Interviewer: The target is a winged helix-turn-helix transcriptional regulator from an unclassified Nakamurella.

Target sequence: MNPAEWISGDEGAVWVAYQRGSQLLERVIDQHLRESADLSHPEFEILSRLAAAPDGRLRMGALAALLVSPKTRLNYQINQLVARGLVTREPHPTDRRGLNTVITGEGTRVFLLAVPGLVQTVRAHVFGILTPGERSSLHTIMARIADNIDPGACL

Starting binder: QRQEEFLKNATDEQIELLRKKFYDRRLEFLKEKGLSPYSPYYFYYVKFYLYNEVFEEFLDENYDF

A model of the two together, with the target as the first chain:
Amino acid sequence: MNPAEWISGDEGAVWVAYQRGSQLLERVIDQHLRESADLSHPEFEILSRLAAAPDGRLRMGALAALLVSPKTRLNYQINQLVARGLVTREPHPTDRRGLNTVITGEGTRVFLLAVPGLVQTVRAHVFGILTPGERSSLHTIMARIADNIDPGACL
Amino acid sequence: QRQEEFLKNATDEQIELLRKKFYDRRLEFLKEKGLSPYSPYYFYYVKFYLYNEVFEEFLDENYDF
């Protein structure tokens, strides 16, 4: 199959817009978090999942699944957070091979301080420039794509 | 604003109490809706819609400003 045949006409325009839009949005979010909290966007999302977990702790496998992230990249990012004192690693109480990643009080403080600015950034660059109909369409479109790839992972 | 002042001055114990209030509110919401605790849809719900409500409620219950 010729790749140009499946991405032509309006399909090509749609694909380019999606790729460019998502990449620019990621860059804006990442820049904001680096300037305001000294966090990358992936680091913020790690803290977010840990803060939402029972007792602020998750195993690597659970965290990787929640973030849809390869364990090797996740491990590198966790090491960066450990170096800043925002998370720690602890032996899992019942699994000798596993370690828990645990958010610290400072990690929770940094995370909670960062939330309002993140929400404002997303509103300014996504929701603030879309009509209600466009927001609804975007939700439907992305939910369909996600459900096709990973059925039953989402509402 | 008082949320930022609290976060800057709170002890780790006070921060943990706040984290647990967010956790409890989210757990309560998920149970009410019959949803998985790992649903990514409702994971962000507190972040976007309930952050201010939960935090202000916590401060009202535990601290006078």
């Amino acid at each position: 199959m010729n790749p140009a045949e499946w991405i032509s006409g309006d399909e090509g325009a749609v694909w380019v817009a999606y790729q460019r839009g998502s990449q620019l949005l990621e860059r804006v979010i990442d820049q904001h978090l680096r300037e305001s909290a000294d966090l990358s966007h992936p680091e913020f999302e790690i803290l977010s999942r840990l803060a939402a977990a029972p007792d602020g702790r998750l195993r690597m496998g659970a965290l990787a699944a929640l973030l849809v992230s390869p364990k090797t990249r996740l491990n590198y990012q966790i090491n960066q957070l450990v170096a800043r004192g925002l998370v720690t690693r602890e032996p899992h109480p019942t699994d000798r091979r596993g370690l828990n990643t645990v958010i610290t009080g400072e990690g929770t403080r940094v995370f909670l301080l960062a939330v309002p600015g993140l929400v404002q950034t997303v509103r300014a660059h996504v929701f603030g420039i879309l009509t209600p109909g466009e927001r609804s369409s975007l939700h439907t479109i992305m939910a369909r794509i996600a459900d096709n790839i990973d059925p039953g992972a989402c509402l | 604003q008082r949320q930022e002042e609290f976060l800057k001055n709170a002890t780790d114990e006070q921060i943990e109490l706040l984290r647990k209030k967010f956790y409890d509110r989210r757990l309560e919401f998920l149970k009410e809706k019959g949803l998985s605790p790992y649903s990514p849809y409702y994971f962000y719900y507190v972040k976007f819609y309930l952050y201010n409500e939960v935090f202000e409620e916590f401060l009202d219950e535990n601290y006078d400003f």

Designer: Every structure and outcome here is a computed prediction, and no binding has been measured.

Interviewer: What does F43R do in the binder's third helix?

Designer: It is predicted to be neutral. Phe43 rests against target Ser48 and Arg49, while arginine finds no lasting partner. Those ring contacts appear dispensable, and the starting design stays.

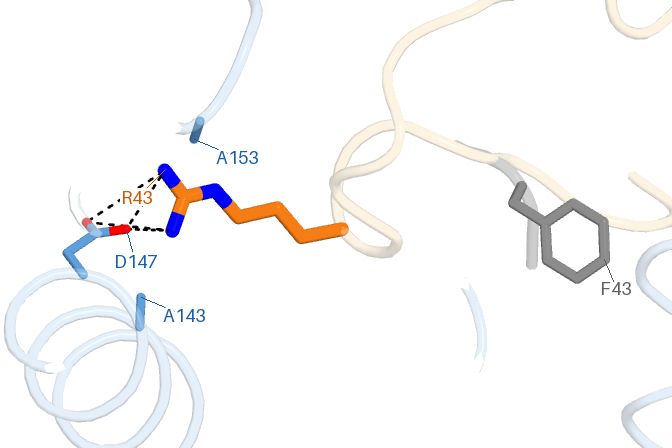
F43R with the old binder overlaid on the new pose, showing the old side chain in gray, the new in orange, and target Ala143, Asp147 and Ala153 in blue. Only one of the repeated predictions is pictured each time, with dashes for its possible hydrogen bonds; the text follows the consensus of the predictions, so the two can differ.

Interviewer: And Y51L, further along that helix?

Designer: This mutant underperforms in silico and is dropped. Tyr51 hydrogen-bonds to the backbone of target Leu112 and lies against Val115 and Pro116. Leucine touches target Phe111 and Val115, but has no hydroxyl to make that bond, which may explain the loss.

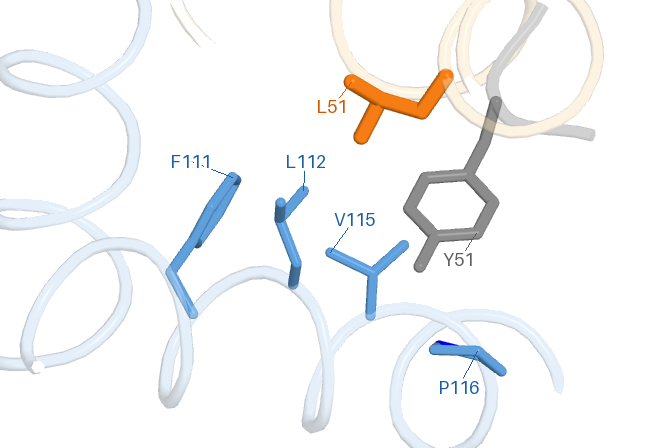
Y51L beside target Phe111, Leu112, Val115 and Pro116.

Interviewer: What about the loop replacement L35F?

Designer: The prediction hardly moves, so leucine stays. Leu35 has no consistent contact, whereas the larger phenylalanine reaches target Leu155, apparently to little effect.

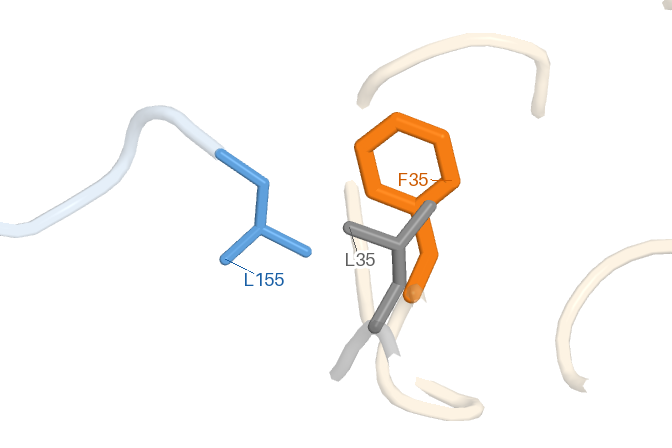
L35F with target Leu155.

Interviewer: How does D12I fare in the second helix?

Designer: It comes out level in silico and is not kept. Isoleucine preserves the contact with target Gly105 but gives up aspartate's salt bridge to Arg109, suggesting that this charge pair is not essential.

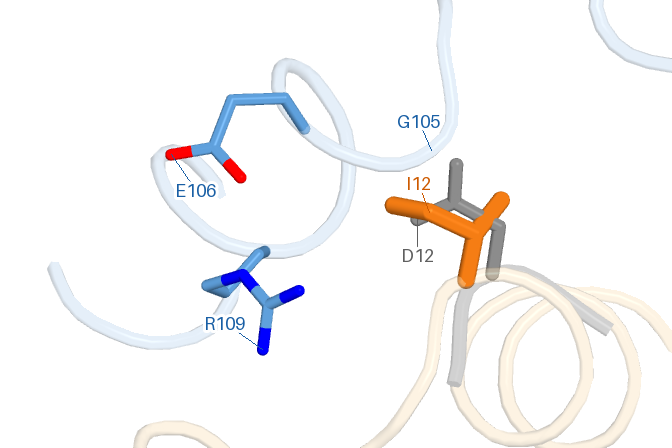
D12I near target Gly105, Glu106 and Arg109.

Interviewer: And I15W, a turn further on?

Designer: It is predicted to bind far more weakly and is discarded. Ile15 nestles among target Gly105, Thr108 and Arg109. Tryptophan meets Thr108 and Leu112, and the binder shifts. Despite some new contacts, binder Ala10 and Asp12 lose their bonds to target Arg109, and binder Leu18 leaves target Leu112. The indole ring is probably too bulky for this spot.

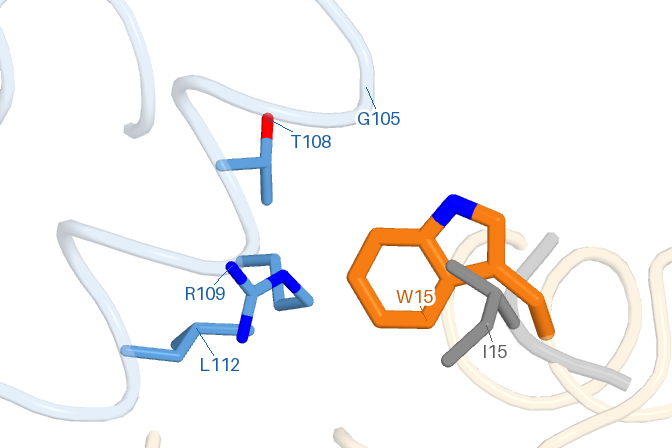
I15W with target Gly105, Thr108, Arg109 and Leu112, the old binder overlaid on the new pose.

Interviewer: What happens with L18V in the same helix?

Designer: The replacement is predicted to be neutral, so the starting design remains. Leu18 sits against target Leu112, which the shorter valine only grazes. New contacts elsewhere, including binder Phe43 with target Leu66, may compensate.

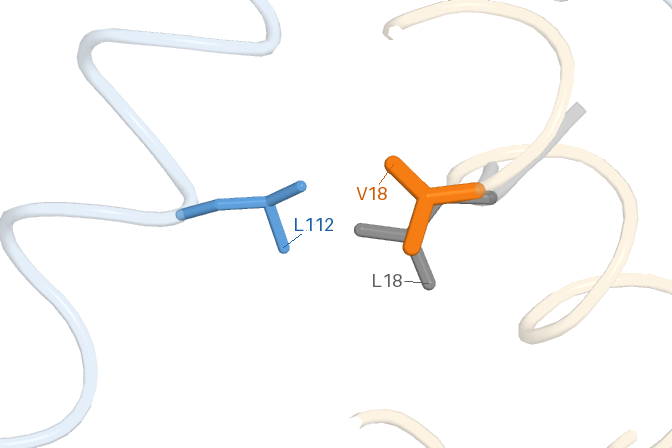
L18V with target Leu112.

Interviewer: What about Y23V, also in the second helix?

Designer: It outperforms the starting design in silico and becomes the best design so far. Tyrosine lies against target Ala53 and Pro54, while valine meets Ala52 and Pro54. A compact nonpolar side chain may fit better where this target helix runs into a loop, though the contacts change only modestly.

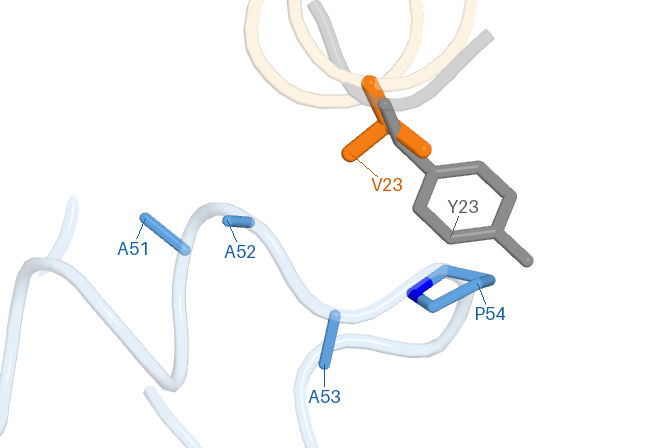
Y23V beside target Ala51, Ala52, Ala53 and Pro54.

Interviewer: With Val23 in place, what does D12M do?

Designer: It makes no appreciable predicted difference, and aspartate stays. Like isoleucine, methionine touches target Gly105 without forming the salt bridge to Arg109, so both uncharged substitutes are tolerated.

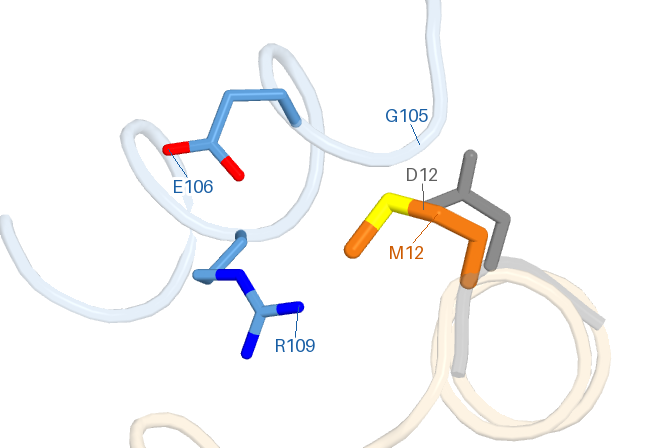
D12M near target Gly105, Glu106 and Arg109.

Interviewer: And Y38L, in the loop before the third helix?

Designer: In silico it matches the best design so far and is not adopted. Tyrosine and leucine both merely brush target Leu66. Binder Lys20 gains a hydrogen bond to the backbone of target Pro54, without evident benefit.

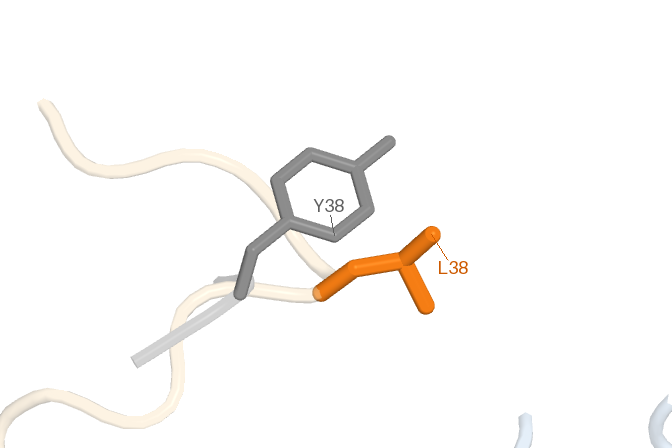
Y38L, with no target residue near enough to draw.

Interviewer: How about T11D, just before the second helix?

Designer: It is predicted to be neutral, so threonine remains. Either residue only skims target Arg109. Aspartate could in principle pair with that arginine, but no salt bridge appears.

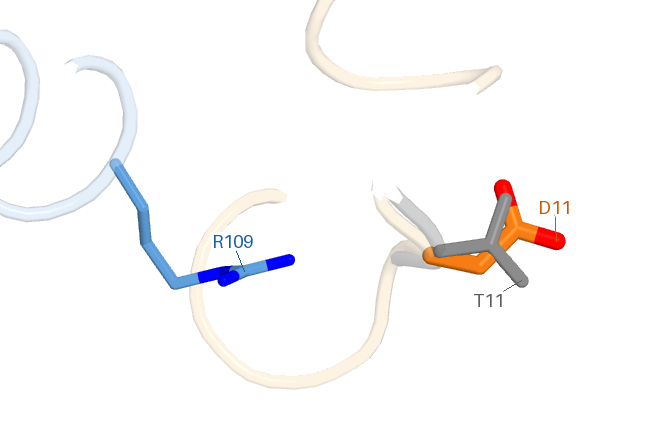
T11D with target Arg109.

Interviewer: Back at position 18, what does L18Y do?

Designer: It is predicted to be strongly deleterious and is rejected. Tyrosine still contacts target Leu112, but binder Phe22 loses its contact there, and binder Ile15 parts from target Gly105. Since the smaller valine is tolerated, the likely problem is a large ring disturbing its neighbours.

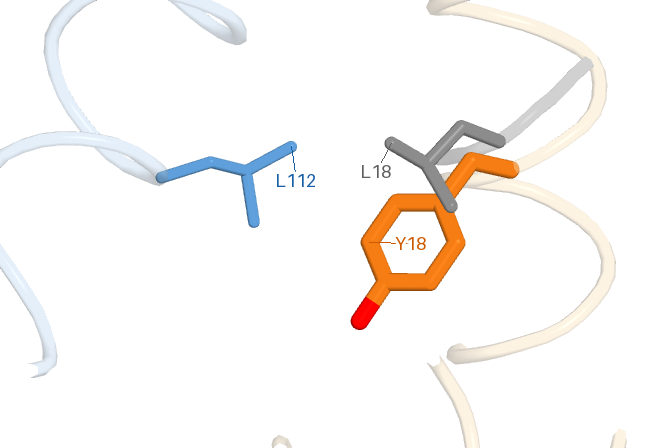
L18Y with target Leu112.

Interviewer: And Y44D in the third helix?

Designer: The computed outcome is about the same, and tyrosine stays. Tyr44 hydrogen-bonds to target Glu45, whereas aspartate puts a like charge beside it. Binder Phe48 also trades contacts with target Val122 and Arg123 for Leu118. The contacts do not explain why the expected repulsion costs so little.

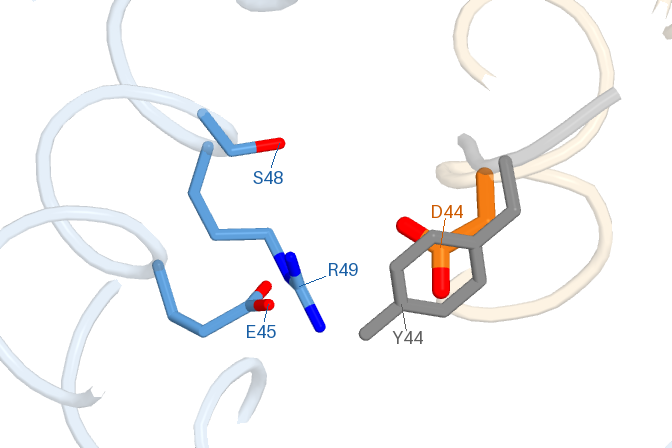
Y44D near target Glu45, Ser48 and Arg49.

Interviewer: What comes of F22L in the second helix?

Designer: This mutant is neutral in silico and is set aside. Phe22 leans on target Leu112, which leucine scarcely reaches, and binder Ile15 loses target Gly105. As at position 18, a smaller nonpolar residue seems acceptable.

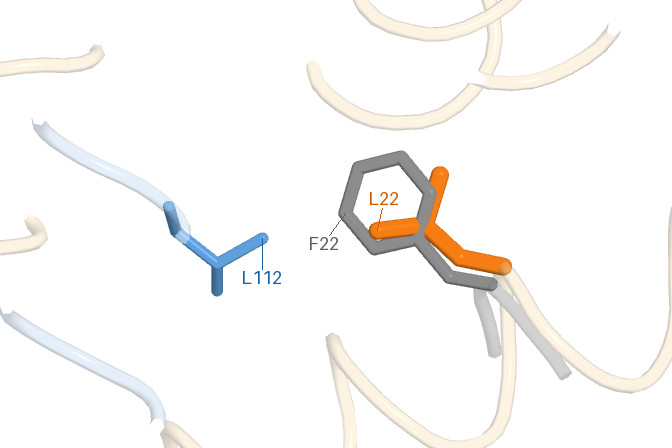
F22L with target Leu112.

Interviewer: How does K47Y fare in the third helix?

Designer: It is predicted to bind more tightly and joins Val23 in the best design so far. Lys47 hydrogen-bonds to target Ser48 and touches Phe111 and Val115, while tyrosine settles against Ala52 and Phe111. An aromatic ring plausibly suits this largely nonpolar patch better than a charge. Binder Tyr38 also gains target Pro54 and Leu58, although binder Phe43 loses target Arg49 and binder Phe48 loses its backbone hydrogen bond to target Arg123.

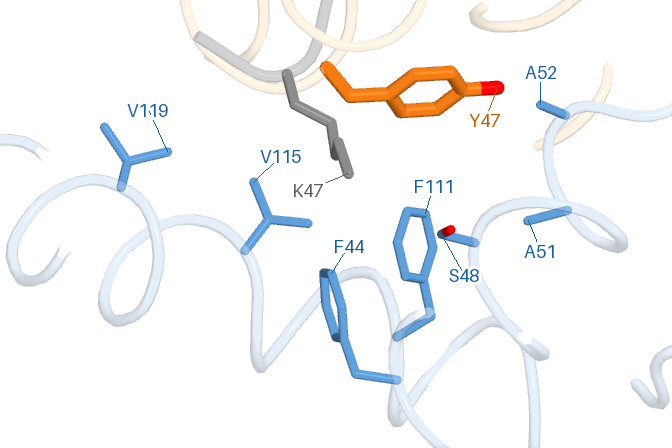
K47Y among target Phe44, Ser48, Ala51, Ala52, Phe111, Val115 and Val119.

Interviewer: What about A10G, between the first two helices?

Designer: It is predicted to be neutral, so alanine stays. The hydrogen bond to target Arg109 survives, as it uses the binder's backbone. Binder Tyr38 loses target Pro54 and Leu58, while binder Pro40 gains target Cys154 and binder Phe43 regains target Arg49.

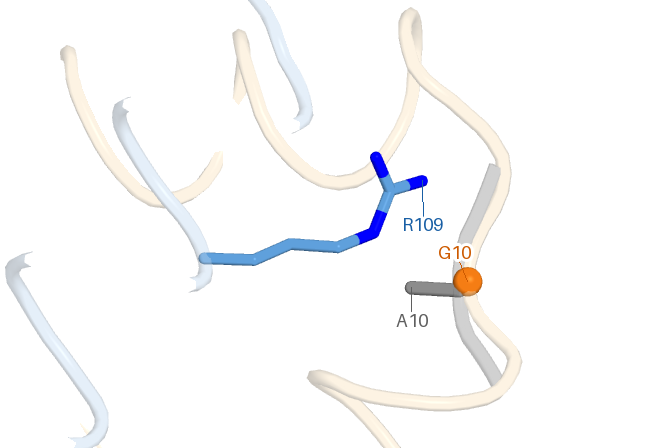
A10G with target Arg109.

Interviewer: And Q3R in the first helix?

Designer: The prediction is essentially unchanged, and the replacement is not kept. Neither glutamine nor arginine engages the target consistently, which probably explains it.

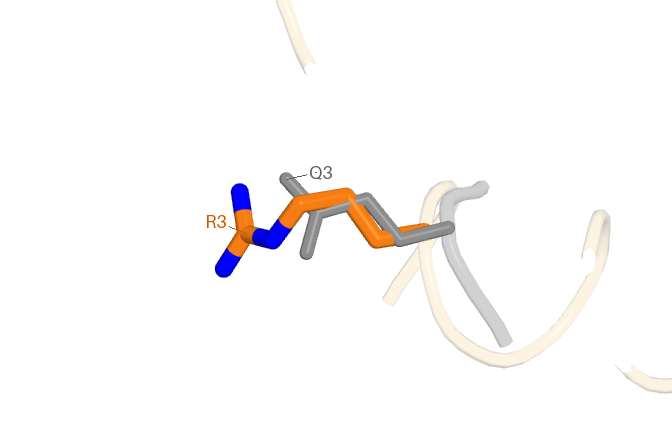
Q3R, with no target residue near enough to draw.

Interviewer: What does the loop replacement Y41L do?

Designer: It performs comparably in silico, so tyrosine remains. Tyr41 touches target Leu155, and leucine adds Cys154. Binder Phe43 regains target Arg49, while binder Tyr38 again loses target Pro54 and Leu58, suggesting that these contacts can be traded.

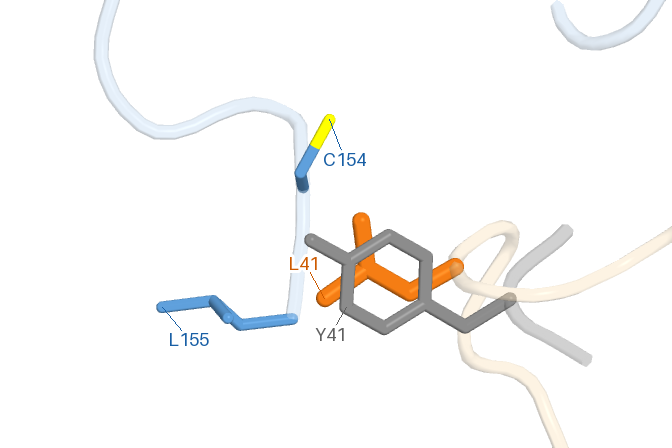
Y41L beside target Cys154 and Leu155.

Interviewer: Which design is best overall?

Designer: The one carrying Y23V and K47Y. It outperforms the start in silico, and its interface is predicted with confidence.

Final binder: QRQEEFLKNATDEQIELLRKKFVDRRLEFLKEKGLSPYSPYYFYYVYFYLYNEVFEEFLDENYDF

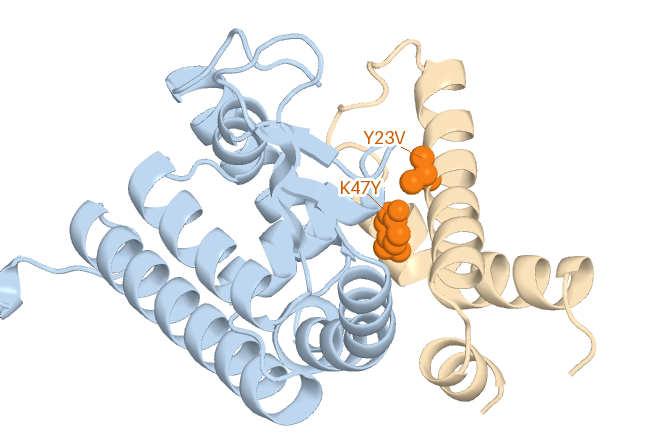
The final complex, with the target in pale blue, the binder in pale orange, and the Y23V and K47Y side chains as orange spheres.

Interviewer: What does this target want from a binder?

Designer: The predictions favor nonpolar contacts along the target helix from Gly105 to Val119 and around Ala52, supported by hydrogen bonds to the target's backbone. On the binder, that means isoleucine at 15, a modest aliphatic residue at 18 and compact valine at 23. They also favor tyrosine at 47, against target Ala52 and Phe111, and at 51, where it bonds to target Leu112.

Binder Leu7 and Phe48 add nonpolar contacts, and binder Arg19 and Arg26 bond to the target backbone around Ala52, though no mutant tests these four. The Asp12 salt bridge and the binder loop positions tried appear more forgiving. The predictions argue against replacing Tyr51 with leucine and, most strongly, against bulky rings at binder positions 15 and 18.